# Fitting an antibody Fv to an IrrE N-terminal-like domain

This site poses a problem of mixed chemistry. An exposed tryptophan and the neighbouring helices offer surface to bury, but acidic side chains lie to one side and basic ones to the other. A binder has to cover the middle without stranding those charges. The target is an IrrE N-terminal-like domain-containing protein from Lactobacillaceae.

Target sequence: MKLPKQVKVSGIIYSIVEKKHPEDEGHTVWGFTDYEISKIYIRKGLSEQKKRQTLMHELVHAMLHEAGEDERCNDESIVNPLGNMLDQVLQDNPELINR

Starting Fv: VH: QVQLQQSGPELVKPGASVKISCKASGYTFTKYPINWVKQRPGQGLEWIGRILPYSGLTNYSEKFKGKATLTADKSSSTAYMHLSSLTSVDSAVYFCARNLLPIWFTFDFDYWGQGTSVTVSS VL: DILLTQSPAILSVSPGERVSLSCRASQSIAELLHWYQQRTNGSPRPLIKYADELVSGIPSRFSGSGSGTDFTLNINSVESEDIADYFCQQLNDSPTTFGAGTKLELK

The predicted pose of the binder on its target:
């Protein structure tokens, strides 16, 4: 599955940008969500499966932020399980997407 | 100065169990998954599983389900691997390794323990 | 599981020679391949990440290339301290898997 160019989260359009070396606080990462400019960065060298997993992970960051969860949106102990489960639920239930 | 210090060599009999420790220092232990890897002579490395110490969440390679059990003690910053019903194929060096990122589905291991030799002898 | 096939199993070289070690994946893993060095009785040491990214502190005589299924580790001019086993790791699929290694020896 190819990544979309953008995603709407609570009325806010997040651009999805592929970068070779995305960095967060000087560390190379697989993905990064910038709430201030509404961008999600995904590392280019990932497989399509891993880009999808990373996008779902970053979408949880954005969803929590836009829901007003300013502290929880950066808590990986919350984001990790939600992102993994979201990815699995959507893969197992494609009818949820193809309406 | 991230360090992972493992417990010492084990010599055990078939059918016994062993518990290997991996003590972490120099970082926030609870945030990063700890992975376990098996190495037999002449064999490649085999991923056993991992644990996120914050929640106790675990994920195992199918090959090692029922063989390995992973736990973590947050107060001592120590991860443990319990191996049950040991046989000669379990004789190996076992490593713990830290995920570089606090992200569960990544397998980028930046720091490794020194290894723990387990020898199962009849 | 994704199989990584490394060749050759053993490589004997003279100091100063250029060597190439191969790692081939059973299916595409994009650039999600790491290379490790392991000396006798040592722990794996990361050398190259994501096929071609040299780890900080690793000598520049090491380099990597490849994408998809075919990957190469190069040592431009072998030194005696490079005598070790070299392993590749794929990070594309769970479980992560490793090659059986290439043992580098001096003639």
């Amino acid at each position: 599955m190819k990544l979309p160019k953008q995603v709407k989260v609570s009325g806010i359009i997040y651009s999805i940008v592929e970068k070779k070396h995305p960095e967060d606080e000087g560390h190379t990462v697989w993905g990064f969500t910038d709430y201030e400019i509404s961008k999600i960065y995904i590392r280019k060298g990932l497989s399509e499966q891993k880009k999808r997993q990373t996008l779902m992970h970053e979408l949880v960051h954005a969803m929590l932020h836009e829901a007003g969860e300013d502290e929880r949106c950066n808590d990986e102990s919350i984001v990790n399980p939600l992102g993994n489960m979201l990815d699995q639920v959507l893969q197992d239930n494609p009818e949820l997407i193809n309406r | 100065q991230v360090q992972l210090q493992q417990s010492g060599p084990e010599l055990v009999k078939p059918g016994a169990s062993v518990k290997i420790s991996c003590k972490a220092s120099g970082y926030t232990f609870t945030k990063y998954p700890i992975n376990w890897v098996k190495q037999r002579p002449g064999q490649g490395l085999e991923w056993i599983g991992r644990i996120l110490p914050y929640s106790g969440l675990t994920n195992y390679s199918e090959k090692f389900k029922g063989k390995a059990t992973l736990t973590a003690d947050k107060s001592s910053s120590t991860a443990y691997m319990h191996l049950s019903s040991l046989t000669s194929v379990d004789s190996a060096v076992y490593f713990c390794a830290r995920n570089l990122l606090p992200i569960w589905f990544t397998f980028d291991f930046d720091y490794w323990g020194q290894g723990t030799s387990v020898t199962v002898s009849s | 599981d994704i199989l990584l096939t490394q060749s050759p199993a053993i490589l004997s070289v003279s100091p100063g020679e250029r060597v190439s070690l191969s790692c081939r994946a059973s299916q595409s893993i994009a650039e999600l391949l790491h290379w490790y060095q392991q000396r006798t009785n040592g722990s794996p040491r990361p050398l190259i990440k994501y096929a071609d990214e040299l780890v900080s502190g690793i000598p520049s005589r090491f380099s990597g290339s490849g994408s998809g299924t075919d990957f190469t580790l190069n040592i431009n001019s072998v030194e005696s301290e490079d005598i070790a086993d070299y392993f590749c790791q794929q990070l594309n699929d769970s479980p992560t898997t490793f090659g059986a290694g290439t043992k580098l020896e001096l003639k």

Nothing here is measured: both the structures and the binding outcomes are computed. Numbering is sequential along each chain. Binder residues are labelled VH or VL, and all others belong to the target. Each trial is compared with the parent sequence, the best design up to that point.

## CDR-H3 and the light-chain rim

Trial 1. Were the binder to take on VH proline 102 to tyrosine, isoleucine 103 to leucine and tryptophan 104 to threonine, the predicted result would be a loss of binding. In the parent, VH Pro102 rests on Glu76, VH Ile103 on His57 and VH Trp104 on Asn80, which also hydrogen-bonds to the loop backbone. The variant cannot be placed reliably, and no single substitution can be blamed.

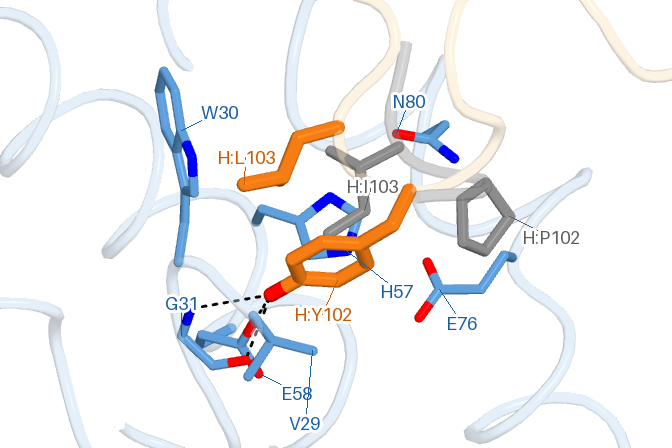
VH proline 102 to tyrosine and isoleucine 103 to leucine near His57, Glu76 and Asn80, with old side chains gray, new ones orange and target residues blue. Each close-up shows one of several predicted models, with close polar atoms joined by dashes; some don't hold up in repeat predictions, and the text doesn't count them.

Trial 2. Versus the parent sequence, VL alanine 30 to asparagine is predicted to bind worse. The alanine only grazes Gly45, Leu46 and Ser47, and the variant has no dependable binding geometry. Perhaps this target loop leaves little room for a larger, polar group.

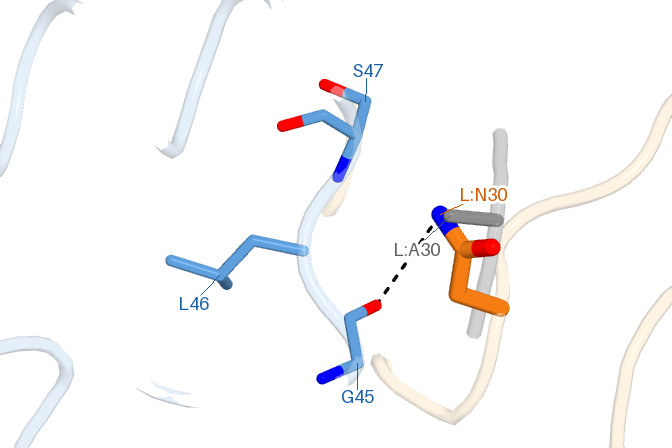
VL alanine 30 to asparagine beside Gly45, Leu46 and Ser47.

Trial 3. Following VH proline 102 to lysine, VL tyrosine 50 to threonine and VL asparagine 92 to glutamate, predicted affinity increases. Where proline lay against Glu76, VH Lys102 forms salt bridges with Asp24 and Glu76 and leans on Val29. VL Thr50 gives up the tyrosine's contacts with Trp30 and hydrogen-bonds to Arg43. VL Glu92 keeps a hydrogen bond to Ser47 and engages Gln49 in place of Lys50.

A positive charge between acidic residues is an attractive explanation, but the credit belongs to the set. All three enter the parent sequence.

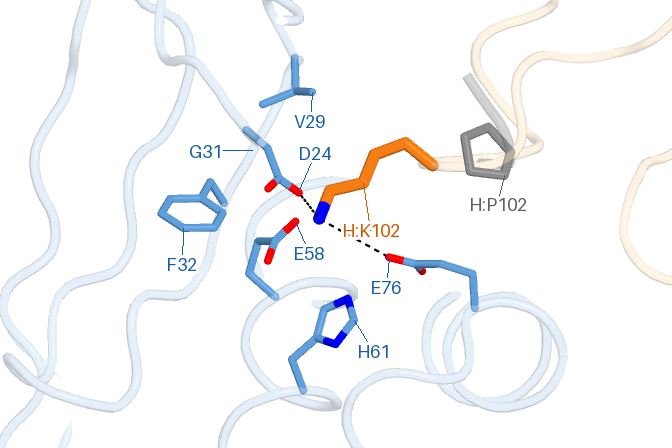
VH proline 102 to lysine among Asp24, Val29, Glu58 and Glu76.

## Around Trp30 and the adjoining helices

Trial 4. If VH leucine 101 to glycine, VL leucine 32 to phenylalanine and VL leucine 91 to methionine are introduced, the computed verdict is severe impairment. In the parent, VH Leu101 covers Glu76, and both VL leucines touch Trp30. No credible complex emerges for the variant. Glycine may loosen CDR-H3 and phenylalanine may crowd Trp30, but the effects cannot be separated. The parent stays.

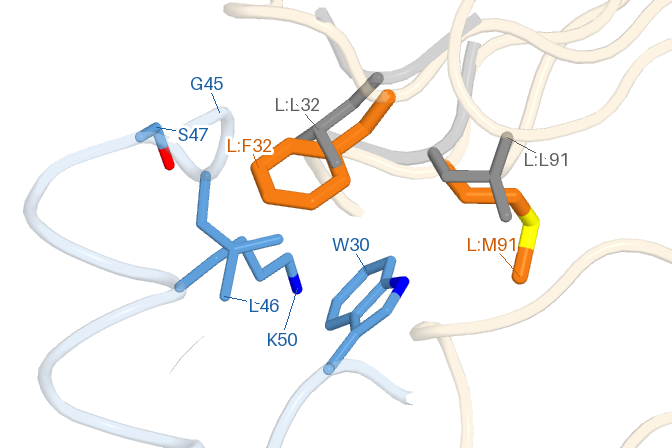
VL leucine 32 to phenylalanine and leucine 91 to methionine, laid onto the parent's pose near Trp30, Leu46 and Lys50.

Trial 5. The predicted outcome for VH lysine 102 to glutamine, VH phenylalanine 105 to asparagine and VL leucine 91 to phenylalanine is a large loss. The set removes the charge paired with Asp24 and Glu76, along with the ring lying against Trp30, Lys50, Gln53 and Thr54. It also enlarges another neighbour of Trp30. Any of these could matter, and the variant's placement is uncertain.

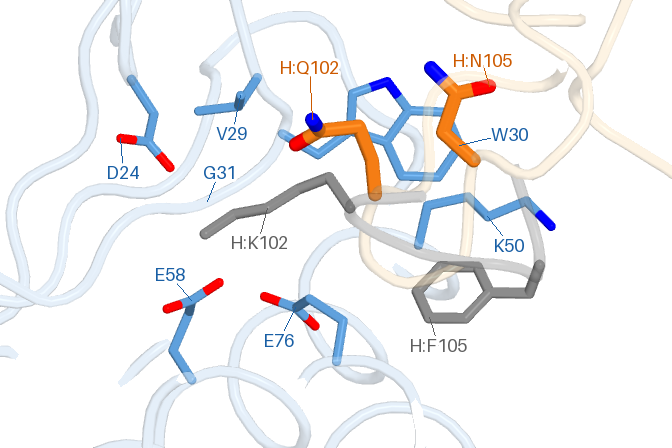
VH lysine 102 to glutamine and phenylalanine 105 to asparagine, with Asp24, Trp30, Lys50 and Glu76.

Trial 6. My read on VL glutamate 92 to tyrosine is a large predicted drop in affinity. The glutamate hydrogen-bonds to Ser47 and Gln49, whereas the tyrosine variant finds no convincing fit. A rigid ring probably cannot present its hydroxyl where the carboxylate sat.

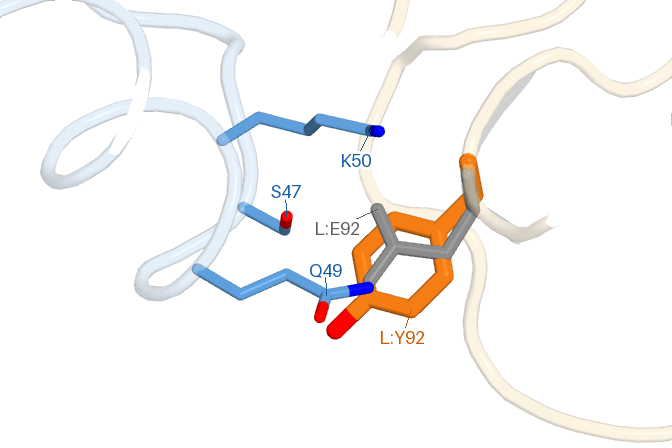
VL glutamate 92 to tyrosine, laid onto the parent's pose beside Ser47, Gln49 and Lys50.

Trial 7. Were the binder to take on VH isoleucine 103 to serine, predicted binding would be essentially unchanged. The isoleucine lies against His57, while serine merely brushes Asn80. VH Phe105 picks up His57 as it leaves Lys50, which may compensate. The parent keeps isoleucine.

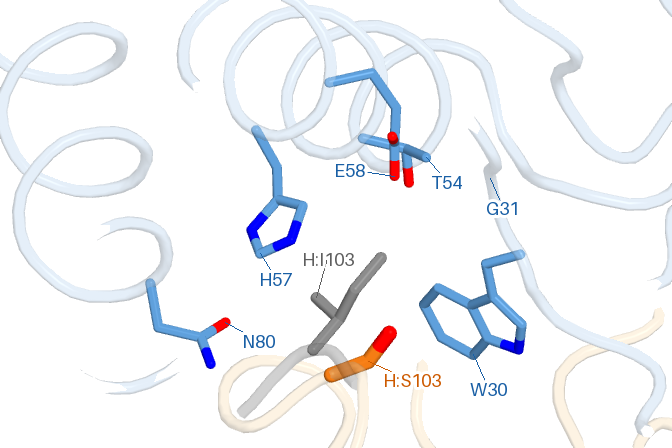
VH isoleucine 103 to serine near Trp30, His57 and Asn80.

Trial 8. Versus the parent sequence, VL leucine 32 to valine is predicted to bind better. Leucine touches Trp30, Leu46 and Lys50, and the shorter valine touches only Trp30. Meanwhile CDR-H3 resettles: VH Ile103 moves from His57 to Trp30, and VH Trp104 from Pro81 to His57. Trimming one side chain may let its neighbours seat more comfortably. Valine is carried forward.

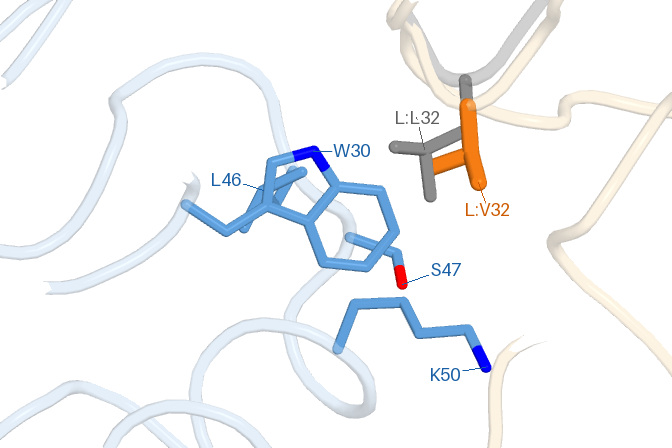
VL leucine 32 to valine beside Trp30, Leu46 and Lys50.

## The charged flanks

Trial 9. Following VL glutamate 31 to valine, predicted affinity decreases. The glutamate forms salt bridges with Lys20 and Arg43 and a backbone-to-backbone hydrogen bond with Gly45. Valine retains only its packing against Gly45, and the distant salt bridge from VH Lys31 to Asp75 also goes. The likely cost is leaving a basic patch without one of its countercharges. Glutamate stays.

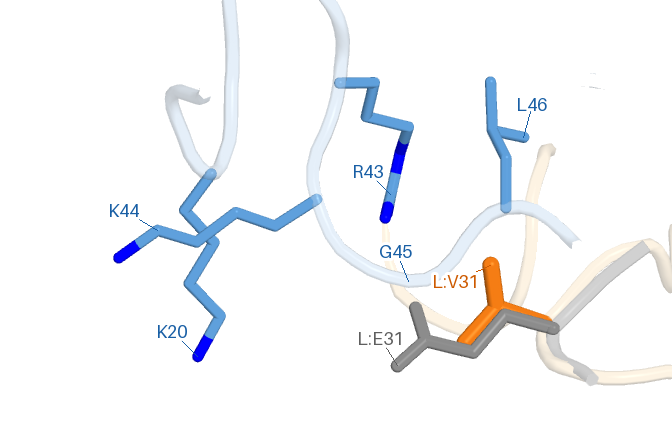
VL glutamate 31 to valine near Lys20, Arg43 and Gly45.

Trial 10. If VH leucine 101 to tyrosine is introduced, the computed verdict is improvement. Leucine simply rests against Glu76, Ser77 and Asn80. Tyrosine still covers Glu76, but hydrogen-bonds to Asp75 and the Glu76 backbone, while its own backbone bonds to Asn80. A ring bearing a hydroxyl seems well suited to this polar helix end, since it can both cover surface and satisfy polar groups. Tyrosine joins the parent sequence.

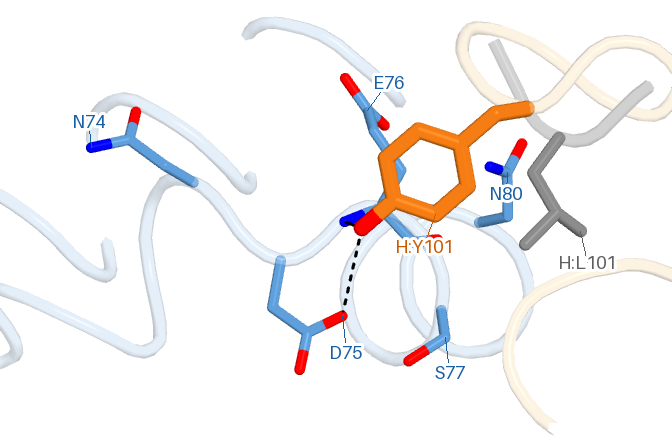
VH leucine 101 to tyrosine beside Asp75, Glu76, Ser77 and Asn80.

## The light chain between Arg43 and Lys50

Trial 11. The predicted outcome for VL glutamate 92 to histidine is a large loss. With no trustworthy model of the complex, nothing visibly replaces the hydrogen bonds to Ser47 and Gln49. Histidine can hydrogen-bond, so polarity alone seems insufficient. Both it and tyrosine put a ring where asparagine and glutamate offer a more flexible acceptor.

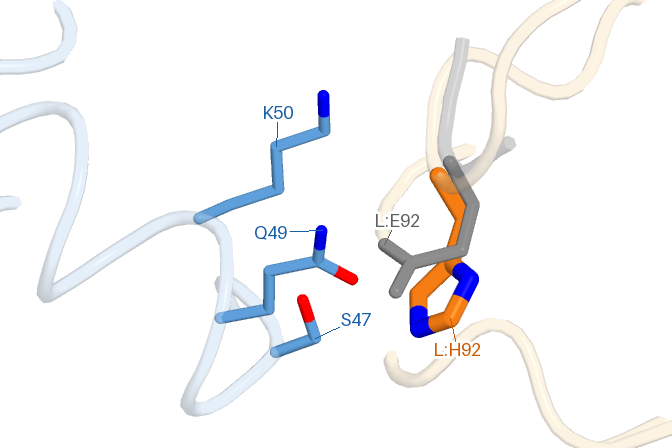
VL glutamate 92 to histidine beside Ser47, Gln49 and Lys50.

Trial 12. My read on VL threonine 50 to tyrosine is a steep fall in predicted affinity. Threonine by now hydrogen-bonds to Trp30 and, through its backbone, to Arg43, and the reversion leaves the binding mode unresolved. Tyrosine did fit the starting design, so the surrounding interface has probably settled in a way that no longer accommodates it.

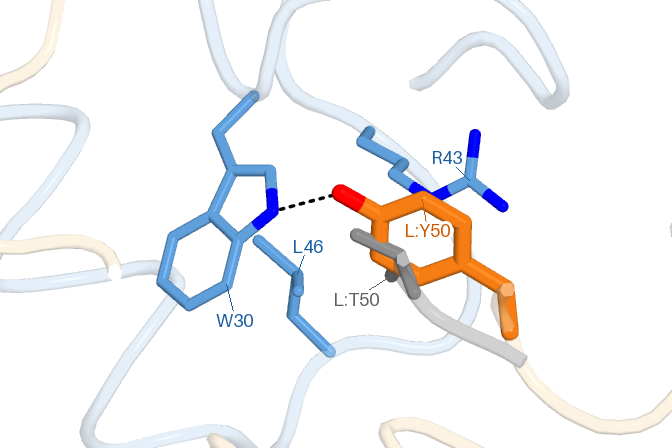
VL threonine 50 to tyrosine near Trp30, Arg43 and Leu46.

Trial 13. Were the binder to take on VL lysine 49 to threonine, threonine 50 to glutamine and glutamate 92 to leucine, predicted binding would be far weaker. In the parent, the framework residue VL Lys49 hydrogen-bonds to the Thr28 backbone, VL Thr50 to Trp30, and VL Glu92 to Ser47 and Gln49. All these anchors change together and the variant docks unreliably, so the cost cannot be apportioned.

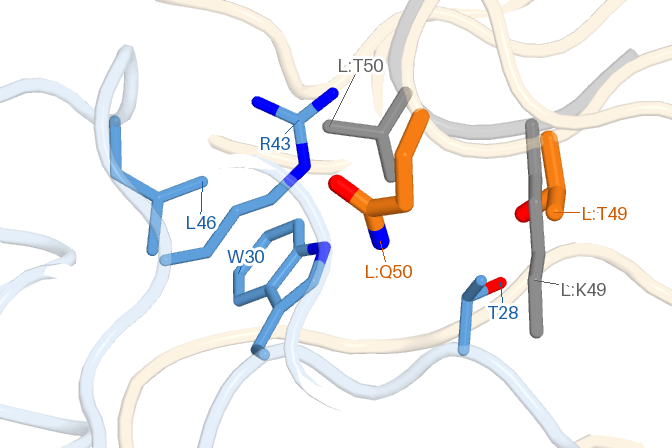
VL threonine 50 to glutamine and lysine 49 to threonine, laid onto the parent's pose near Thr28, Trp30 and Arg43.

Trial 14. Versus the parent sequence, VL leucine 91 to isoleucine is predicted to bind better. Both residues make the same backbone hydrogen bond to Lys50, and elsewhere VH Lys31 loses a hydrogen bond to Ser77. The contacts do not explain the gain. Isoleucine is carried forward.

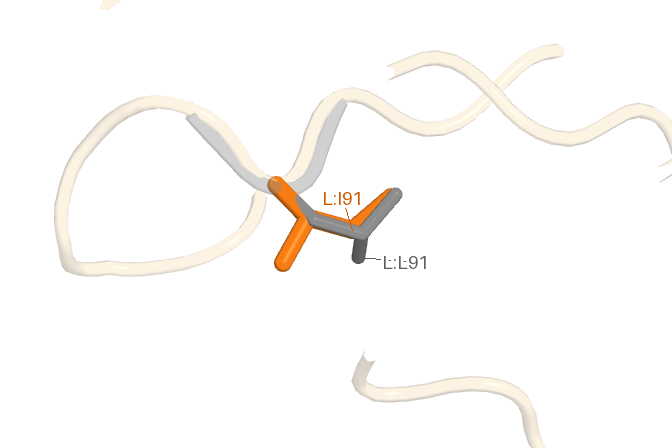
VL leucine 91 to isoleucine, with no target residue close enough to be drawn.

## Where the CDR3 loops meet Trp30 and Gln49

Trial 15. Following VH phenylalanine 105 to histidine, VH threonine 106 to valine and VL aspartate 93 to threonine, predicted affinity decreases sharply. VH His105 leaves the phenylalanine's seat on Trp30, Gln53 and Thr54 to hydrogen-bond with Asn84. VH Val106 preserves the contact with Trp30, while VL Thr93 loses the hydrogen bond to Gln49. VH Lys102 also loses contacts with Asp24 and His57. Vacating the central seat is a plausible cause, though it is not isolated. The parent stays.

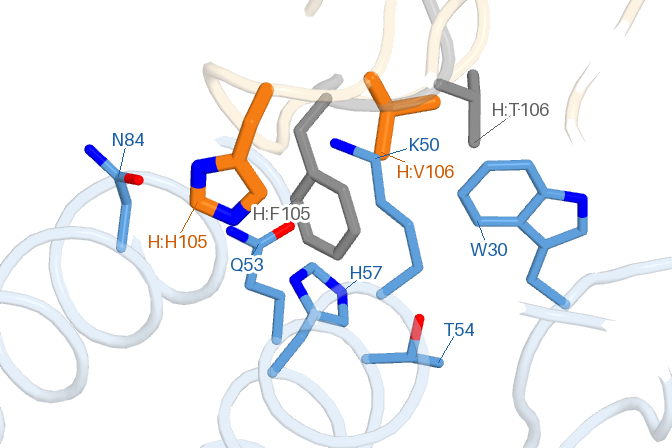
VH phenylalanine 105 to histidine and threonine 106 to valine, with Trp30, Gln53, Thr54 and Asn84.

Trial 16. If VL aspartate 93 to glutamine is introduced, the computed verdict is no real change. The hydrogen bond to Gln49 fades to a glancing contact, while VH Lys31 regains its bond to Ser77. The Gln49 bond thus looks dispensable, which hints that the VH substitutions mattered more in trial 15. The parent keeps aspartate.

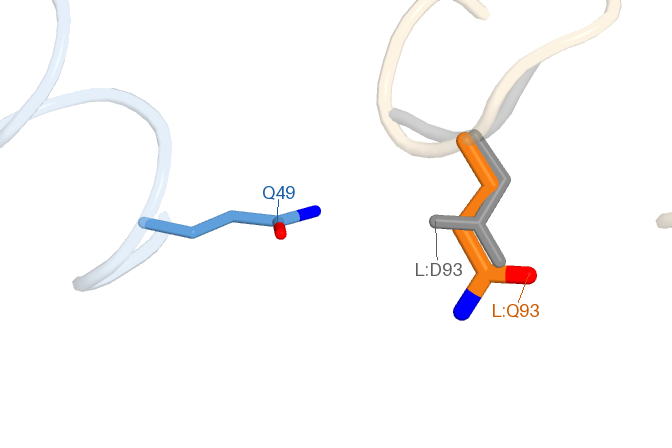
VL aspartate 93 to glutamine beside Gln49.

## The interface as a whole

The best design is the one from trial 14. It has a confidently modelled interface and is predicted to bind far better than the start. It carries VH Tyr101 and Lys102, with VL Val32, Thr50, Ile91 and Glu92.

Final Fv: VH: QVQLQQSGPELVKPGASVKISCKASGYTFTKYPINWVKQRPGQGLEWIGRILPYSGLTNYSEKFKGKATLTADKSSSTAYMHLSSLTSVDSAVYFCARNLYKIWFTFDFDYWGQGTSVTVSS VL: DILLTQSPAILSVSPGERVSLSCRASQSIAEVLHWYQQRTNGSPRPLIKTADELVSGIPSRFSGSGSGTDFTLNINSVESEDIADYFCQQIEDSPTTFGAGTKLELK

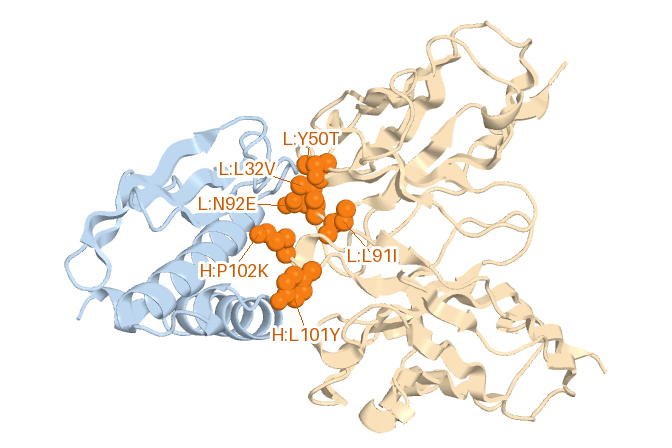
The whole final complex, with the target pale blue, the binder pale orange and side chains that differ from the start as orange spheres.

On the acidic flank, the predictions favor tyrosine at VH 101 to reach Asp75 and Glu76, and lysine at VH 102 facing Asp24. Around Trp30 they favor phenylalanine at VH 105, compact valine at VL 32 and small, polar threonine at VL 50. The cases for VH Lys102 and Phe105 rest on contacts and combined substitutions alone.

On the basic flank they favor glutamate at VL 31 for Lys20 and Arg43, and glutamate at VL 92 for Ser47 and Gln49. Isoleucine is preferred at VL 91, for unclear reasons, while VH 103 tolerates serine and VL 93 glutamine.

The predictions argue against rings at VL 92, tyrosine at VL 50 in the settled interface, asparagine in place of VL Ala30, and removing the charge at VL 31.